User: The target is dihydroneopterin aldolase from Neomegalonema.

Target sequence: MTEVQNEYTRILIRDLQISASIGVYHHEKLAFQPILVNIELTLGPDLQARPAVFVPAKMRKQDREYADVVCYASVCEQVERLARDRHTELVETLVEAIAELCLSDGRVEAVRVRVEKTAAVPRARAVGAEILRRRKRV

Starting binder sequence: SLFAIEVRFSQRFFRFLFERDGKPGPLIERAIALQQEFLERYGEQRRRGGRIDEAMDRFYAEIERRLAEIEEEARRR

Here is the predicted structure of the unmutated complex.
């Protein structure tokens, strides 16, 4: 019998636009600048058959049927706070913080995070960093 | 798009700050206040669906004019 080979569901946040406090240069510490954040969440096997629809936390109180889904709106809000509430010097540091945020939810098996500064280098469309991080099993 | 406008404005704004090494002063303070005003209005419009309308065009034109005044004043010094 043919074995099912597709075991993963990914949830996408694409081109999240944030005015962020980020950069090592003095002039970058004086004002917010535009960044793009891209996140791919890979759900663990127990959640792969569940609907891909995310429900805001506020709506979950109104309908218990959605209690088990991952809320991408909440992720976006928390990412925005990470990027704006304090200054981050290195893009890599923000990328790591976002990955840790996403992996704090036990339902997330892996996350790919990319952060791009779109106004930092005039001759480049964007500069930034990306990581792929998996939950380690012990 | 509204993000493209933010990128273009931000590139111009950060060039102005870089040329002045971010040194404190009235022109830098005015430029920073102007950028904050731009981002506040831009965020509001983006929450409404990210469309550019006549009010946003007029707002952006005013912002650009004020930045140009700051840039011109800086060149005279």
């Amino acid at each position: 019998m043919t074995e099912v080979q597709n075991e993963y569901t990914r949830i996408l946040i694409r081109d999240l636009q944030i005015s962020a406090s980020i950069g090592v240069y003095h002039h970058e510490k004086l004002a917010f600048q535009p960044i793009l954040v891209n996140i791919e969440l890979t759900l663990g096997p127990d959640l792969q058959a569940r609907p891909a629809v995310f429900v805001p936390a506020k709506m979950r109180k109104q309908d218990r049927e959605y209690a088990d889904v991952v809320c991408y709106a909440s992720v976006c809000e928390q990412v925005e706070r990470l990027a704006r509430d304090r200054h981050t010097e290195l893009v890599e540091t923000l990328v790591e913080a976002i990955a840790e945020l996403c992996l704090s939810d036990g339902r997330v098996e892996a996350v790919r995070v990319r952060v791009e500064k779109t106004a930092a280098v005039p001759r480049a469309r964007a500069v930034g960093a990306e990581i792929l991080r998996r939950r380690k099993r012990v | 798009s509204l993000f493209a406008i933010e990128v273009r404005f931000s590139q111009r704004f950060f060039r102005f700050l870089f040329e002045r090494d971010g040194k404190p002063g009235p022109l830098i303070e005015r430029a920073i206040a102007l950028q904050q005003e731009f981002l506040e209005r831009y965020g509001e419009q983006r929450r409404r669906g990210g469309r550019i309308d006549e009010a946003m065009d007029r707002f952006y034109a005013e912002i650009e004019r004020r930045l140009a005044e700051i840039e011109e004043e800086a060149r005279r010094r």

Advisor: Each effect described here rests on a model's assessment of the interface, so structures and outcomes alike are computed, not measured.

User: What does Leu17→Val + Ile32→Glu do to the binder?

Advisor: The mutant ranks lower than the starting design, which stays the best so far. Binder Leu17, in helix 1, rests against target His27 and Leu30, and binder Ile32, in helix 2, also meets Leu30. Shortening one and charging the other may spoil this hydrophobic patch, but the mutant cannot be placed reliably enough to tell.

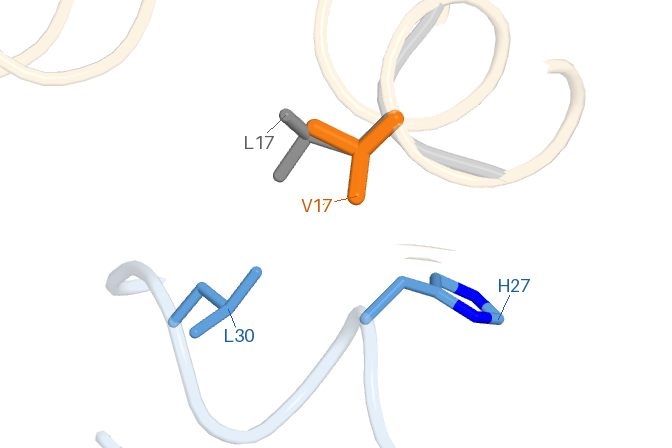
Leu17→Val is overlaid on the earlier pose near target His27 and Leu30, with the old side chain gray, the new one orange and target residues blue. Throughout, dashed lines are the polar contacts of just the one model drawn; the text follows the consensus of the predictions, so the two can differ.

User: What about Ser10→Thr + Glu40→Leu?

Advisor: The modelled interface improves, making this the best design so far. In helix 1, binder Ser10 touches target Pro34, while threonine, with its extra methyl group, also reaches Gln33 and Ala119. Position 40, in helix 2, has no consistent contact before or after. Elsewhere, binder Arg46 gains a hydrogen bond to target Ser19 and binder Arg47 a salt bridge to target Glu80, though binder Glu6 and Phe14 lose some packing. Neither edit is isolated, and both carry forward.

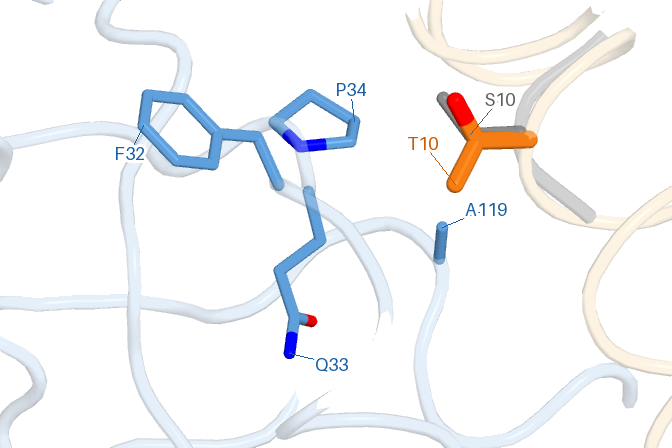
Ser10→Thr is shown with target Phe32, Gln33, Pro34 and Ala119.

User: How does Gln11→Glu fare?

Advisor: It is predicted to be very harmful. Binder Gln11, in helix 1, hydrogen-bonds to the backbone of target Thr118 and lies against Ala119. Glutamate is similar in shape but negative, and cannot donate a hydrogen bond to a backbone carbonyl. That is a plausible cause, although the mutant has no dependable pose to inspect.

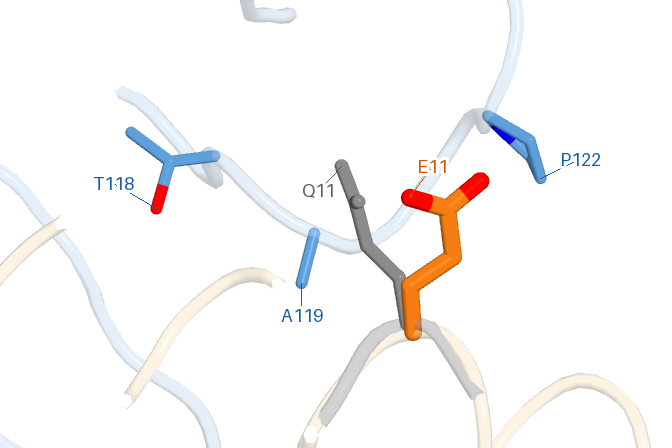
Gln11→Glu is overlaid on the earlier pose beside target Thr118, Ala119 and Pro122.

User: And Phe18→Thr + Ile32→Phe?

Advisor: The modelled interaction gets weaker. Binder position 18, in helix 1, only grazes target His27 with either side chain, and the ring at binder position 32 meets target Leu30 as isoleucine does. Binder Phe3 gains contact with target Thr118, but binder Gln11 loses its hydrogen bond there. That loss may matter, since the edited positions themselves explain little.

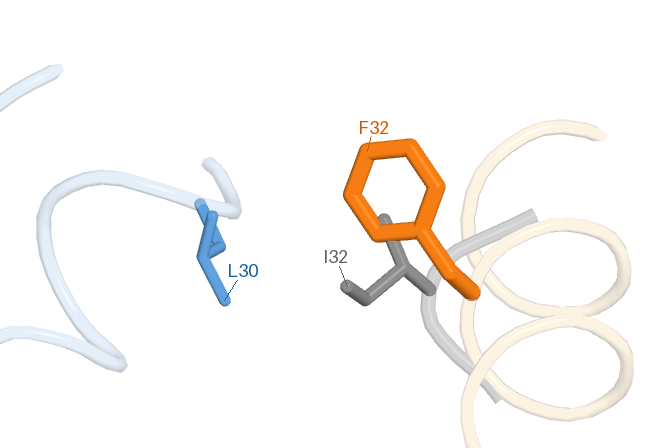
Ile32→Phe is shown with target Leu30.

User: What happens with Gln11→Tyr + Arg46→Asn?

Advisor: This mutant ranks far lower. Binder Arg46, in helix 2, lies along target Gln17 and hydrogen-bonds to its backbone and to Ser19. Asparagine may be too short to do that, while tyrosine replaces the amide that bonds to target Thr118. With no trustworthy pose, either edit could be responsible.

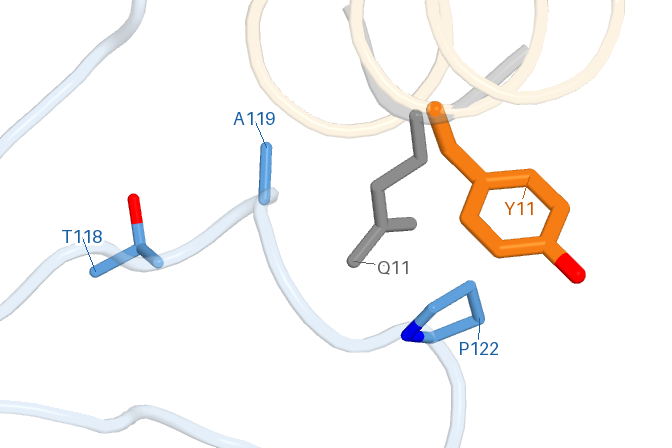
Gln11→Tyr is overlaid on the earlier pose near target Thr118, Ala119 and Pro122.

User: Is it any different with Gln11→Phe + Arg46→Met?

Advisor: The modelled interface again deteriorates sharply. Neither new side chain can donate the hydrogen bonds that binder Gln11 and Arg46 make to the target. Methionine keeps much of arginine's length, but that does not rescue this pair, and the binder's placement is uncertain.

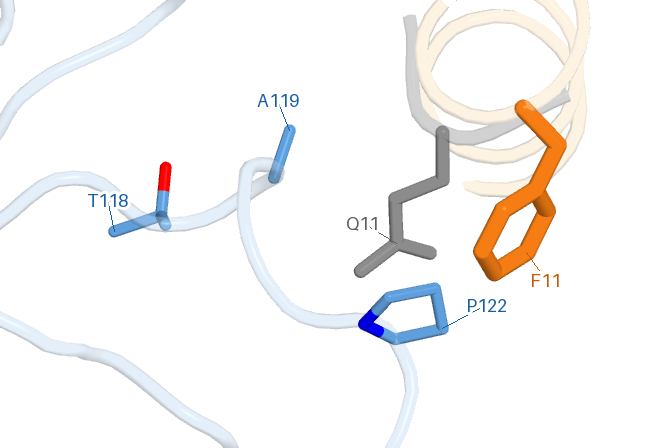
Gln11→Phe is overlaid on the earlier pose beside target Thr118, Ala119 and Pro122.

User: What does Glu6→Gln do?

Advisor: It is predicted to bind more weakly than the best design so far. In helix 1, the binder's new glutamine keeps the hydrogen bond to target Ser19 and adds contact with Pro34, and binder Phe14 and Phe18 gain packing. However, binder Arg46 loses its bond to target Ser19, and binder Phe13 and Arg47 lose packing against target Ala31 and Glu80, respectively. Perhaps the negative charge helps position Arg46.

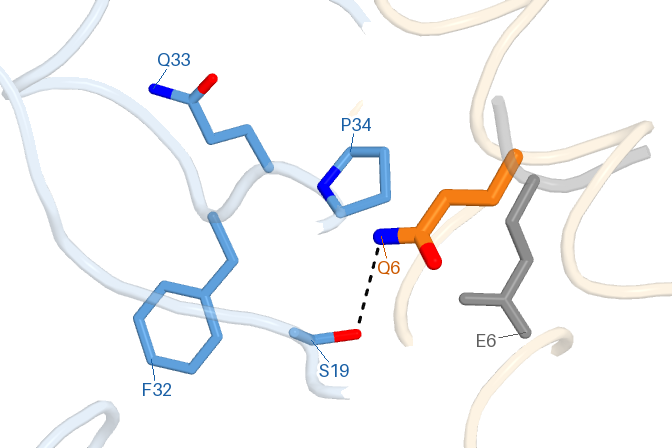
Glu6→Gln is shown with target Ser19, Phe32, Gln33 and Pro34.

User: How about Glu6→Ala + Gln11→His?

Advisor: The modelled interaction gets much weaker. Alanine's side chain cannot hydrogen-bond to target Ser19, and histidine, though polar, may be too rigid to meet the backbone of target Thr118 as glutamine does. No credible pose emerges, so both explanations are tentative.

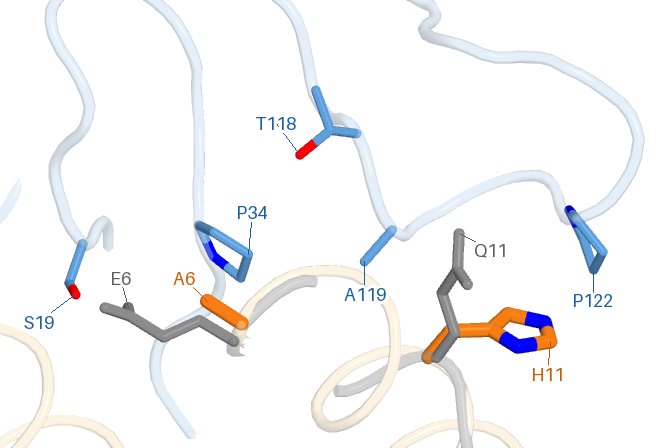
Gln11→His + Glu6→Ala is shown with target Ser19, Pro34, Thr118, Ala119 and Pro122.

User: What comes of Gln11→Arg + Asp57→Arg?

Advisor: The pair is predicted to be harmless, ranking about level, and is not carried forward. Binder Arg11 keeps the contact with target Ala119 and hydrogen-bonds to the backbone of Thr118, Val121, Pro122 and Ala124. A long, flexible donor seems to suit this loop, yet the added bonds bring no net gain. Binder position 57, in helix 3, makes no lasting contact with either side chain.

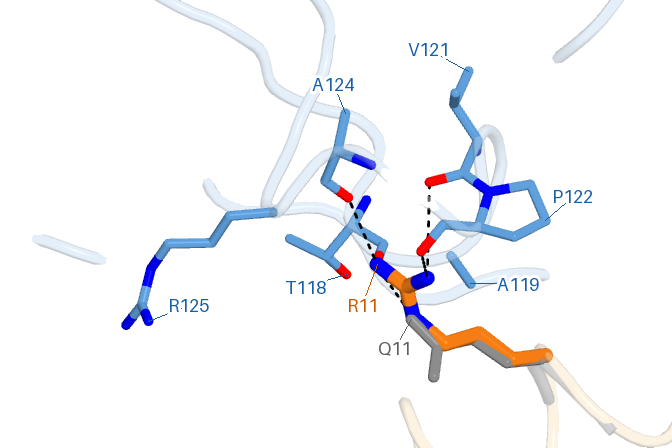
Gln11→Arg is shown with target Thr118, Ala119, Val121, Pro122, Ala124 and Arg125.

User: And Gln35→Glu?

Advisor: It ranks lower. Both side chains, in the binder's helix 2, just brush target Ala31 and Phe32, and binder Arg47 loses packing against target Glu80. A charge may be unwelcome beside those nonpolar residues, but the contacts give no clear explanation.

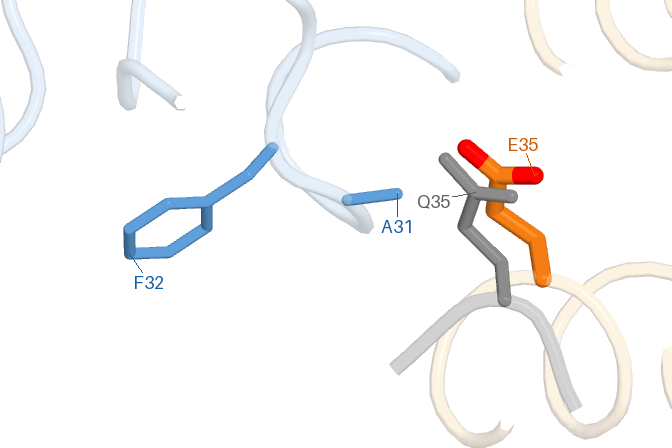
Gln35→Glu is shown with target Ala31 and Phe32.

User: What is the effect of Phe13→Val + Arg46→Tyr?

Advisor: Together they are predicted to be very harmful. Binder Phe13, in helix 1, rests on target Ala31, which the smaller valine may not reach. Tyrosine is unlikely to reproduce arginine's bonds to target Gln17 and Ser19. The pose is unresolved, and the two effects cannot be separated.

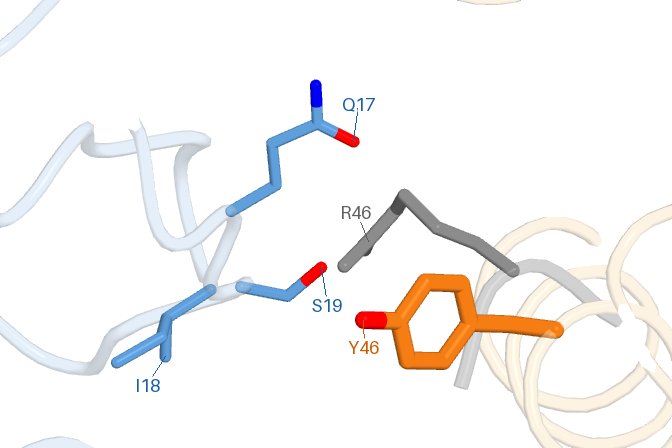
Arg46→Tyr is overlaid on the earlier pose near target Gln17, Ile18 and Ser19.

User: What about Phe3→His?

Advisor: The modelled interface deteriorates markedly. Binder Phe3, in helix 1, lies across target Gln17, Pro34, Ile35 and Leu36. Histidine trades that packing for a hydrogen bond to the backbone of Gln17, and the binder shifts. Binder Glu6 finds a salt bridge to target Arg84 and binder Thr10 bonds to target Ser19, but binder Val7 and Thr10 both leave target Pro34. The new polar contacts apparently cannot replace the hydrophobic ones.

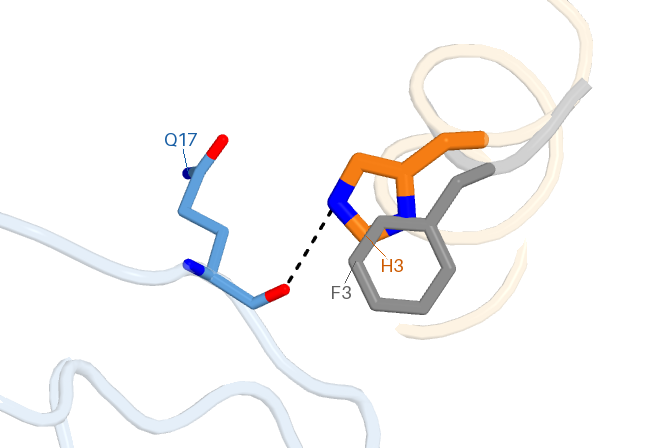
Phe3→His is shown beside target Gln17, with the old binder overlaid on the new pose.

User: How does Phe3→Tyr + Phe14→Thr turn out?

Advisor: It is predicted to bind much more weakly. Tyrosine adds a hydroxyl to the ring at the largely hydrophobic site around target Pro34 and Leu36. Threonine removes the helix 1 ring that touches target His27 and Gln33. The model cannot settle on a placement, and neither edit can be singled out.

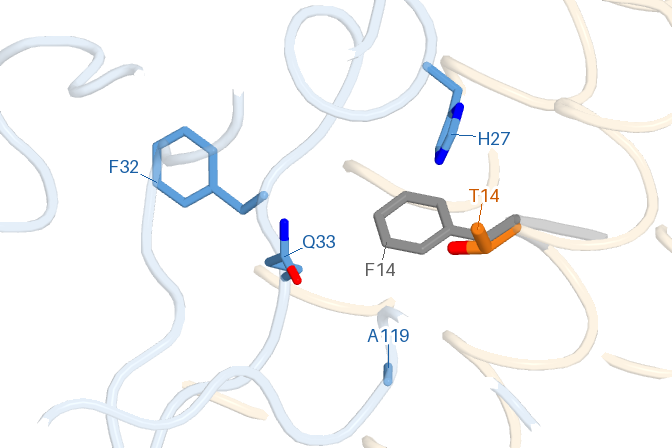
Phe14→Thr is overlaid on the earlier pose near target His27, Phe32, Gln33 and Ala119.

User: What does Leu39→Met do?

Advisor: The modelled interaction gets stronger, and this becomes the best design so far. In helix 2, binder Leu39 sits against target Phe32, whereas methionine only skims Ser19. Binder Glu6, Phe14 and Gln35 gain contact with target Pro34, Glu28 and Ala31, respectively, while binder Ile32 leaves target Leu30 and binder Arg46 loses its Ser19 bond and Gln17 packing. The flexible side chain may let the helices settle differently, but its own contacts do not explain the gain.

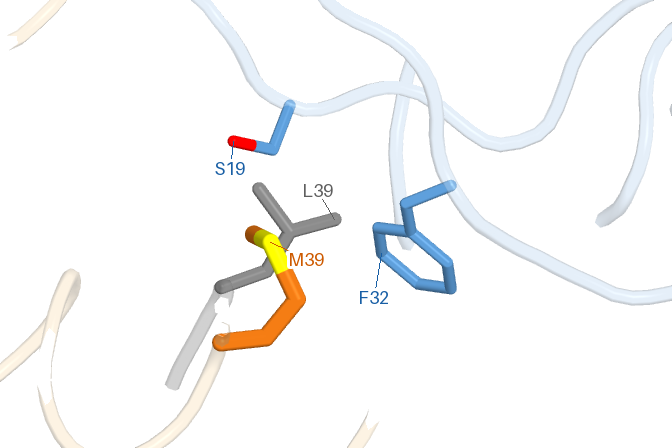
Leu39→Met is shown with target Ser19 and Phe32.

User: And Gln11→Arg + Phe14→Thr?

Advisor: This mutant ranks far higher and is now the best design so far. Binder Gln11, which by this stage only rests on target Ala119, gives way to an arginine that also hydrogen-bonds to the backbone of Thr118 and Arg125. Binder Phe14 lies against target His27, Glu28 and Gln33, whereas Thr14 bonds to the backbone of Ala119 and touches Ala120 and Pro122.

The pose shifts, bringing binder Phe13 to target His27, binder Phe18 to target Pro122 and binder Glu29 into a hydrogen bond with target His26, at the cost of some packing by binder Glu6 and Thr10. The smaller threonine may let helix 1 approach the loop that arginine grips. Each edit appears earlier with another partner and without benefit, so the credit belongs to the pair in this background.

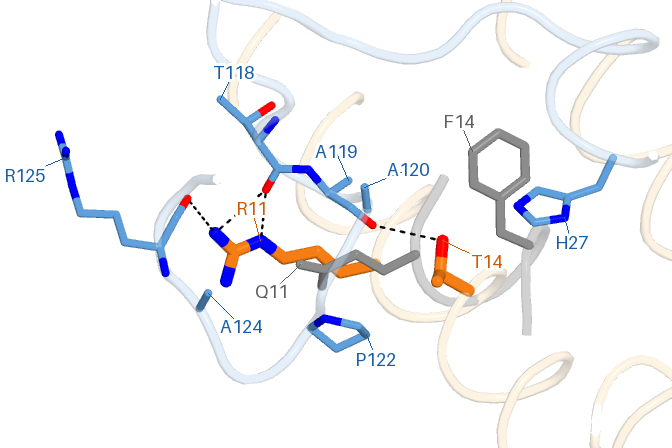
Phe14→Thr + Gln11→Arg is shown with target His27, Thr118, Ala119, Ala120, Pro122, Ala124 and Arg125.

User: What happens with Phe3→Met + Leu17→Phe?

Advisor: The mutant is predicted to bind far more weakly. Binder Met3 touches target Gln17 and forms a backbone hydrogen bond with it, but gives up Pro34, Ile35 and Leu36. Binder Phe17 meets target His27 as leucine does. Binder Glu6 and Thr10 gain contacts, while binder Val7 and Phe13 lose packing and binder Gln35 loses a bond to the backbone of target Phe32. The missing ring at position 3 is a likely cause, though not an isolated one.

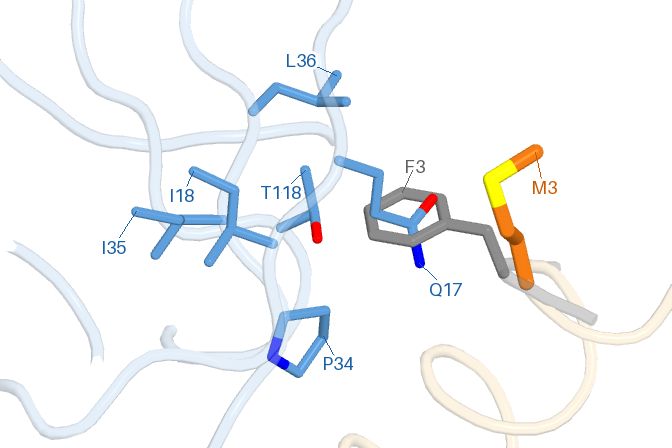
Phe3→Met is shown with target Gln17, Ile18, Pro34, Ile35, Leu36 and Thr118.

User: Which design is best overall?

Advisor: The one carrying Ser10→Thr + Gln11→Arg + Phe14→Thr + Leu39→Met + Glu40→Leu. It ranks far higher than the start, and its interface is predicted with confidence.

Its sequence is: SLFAIEVRFTRRFTRFLFERDGKPGPLIERAIALQQEFMLRYGEQRRRGGRIDEAMDRFYAEIERRLAEIEEEARRR

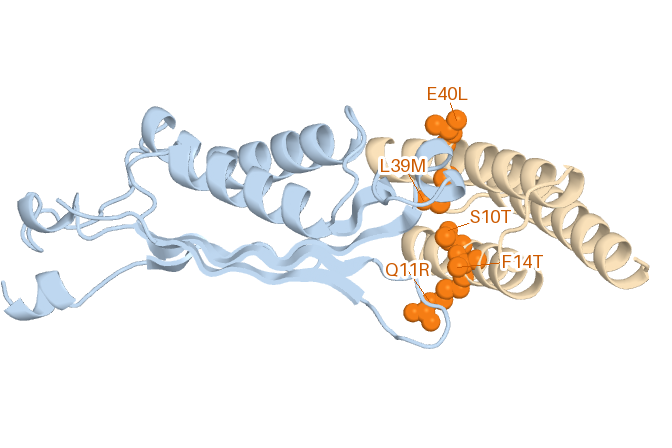
The whole final complex is shown with the target pale blue, the binder pale orange and the side chains that differ from the start as orange spheres.

User: What does this target want from a binder?

Advisor: The predictions favor hydrophobic cover around target Pro34. Binder Phe3 spans Gln17 and Pro34 through Leu36, supported by binder Val7 and Thr10. In the best design, flexible Met39 on the binder also reaches target Ser19 and Phe32 through Pro34, and binder Leu40 meets Phe32. Binder Phe13, Leu17 and Ile32 supply nonpolar contact at target His27, with Ile32 also meeting Leu30.

Along the target loop from Thr118 to Arg125, they favor hydrogen bonds to the backbone, from a long donor at binder position 11 paired with a small polar residue at 14, here arginine and threonine. Binder Glu6 and Arg46 bond to target Ser19, and neutral binder Gln35 bonds to the backbone of target Phe32.

They disfavor histidine at binder position 3, glutamate at 11 or 35, and glutamine at 6. Other replacements of Phe3, aromatic residues at 11 and the loss of Arg46 also look risky, although that evidence comes only from paired edits.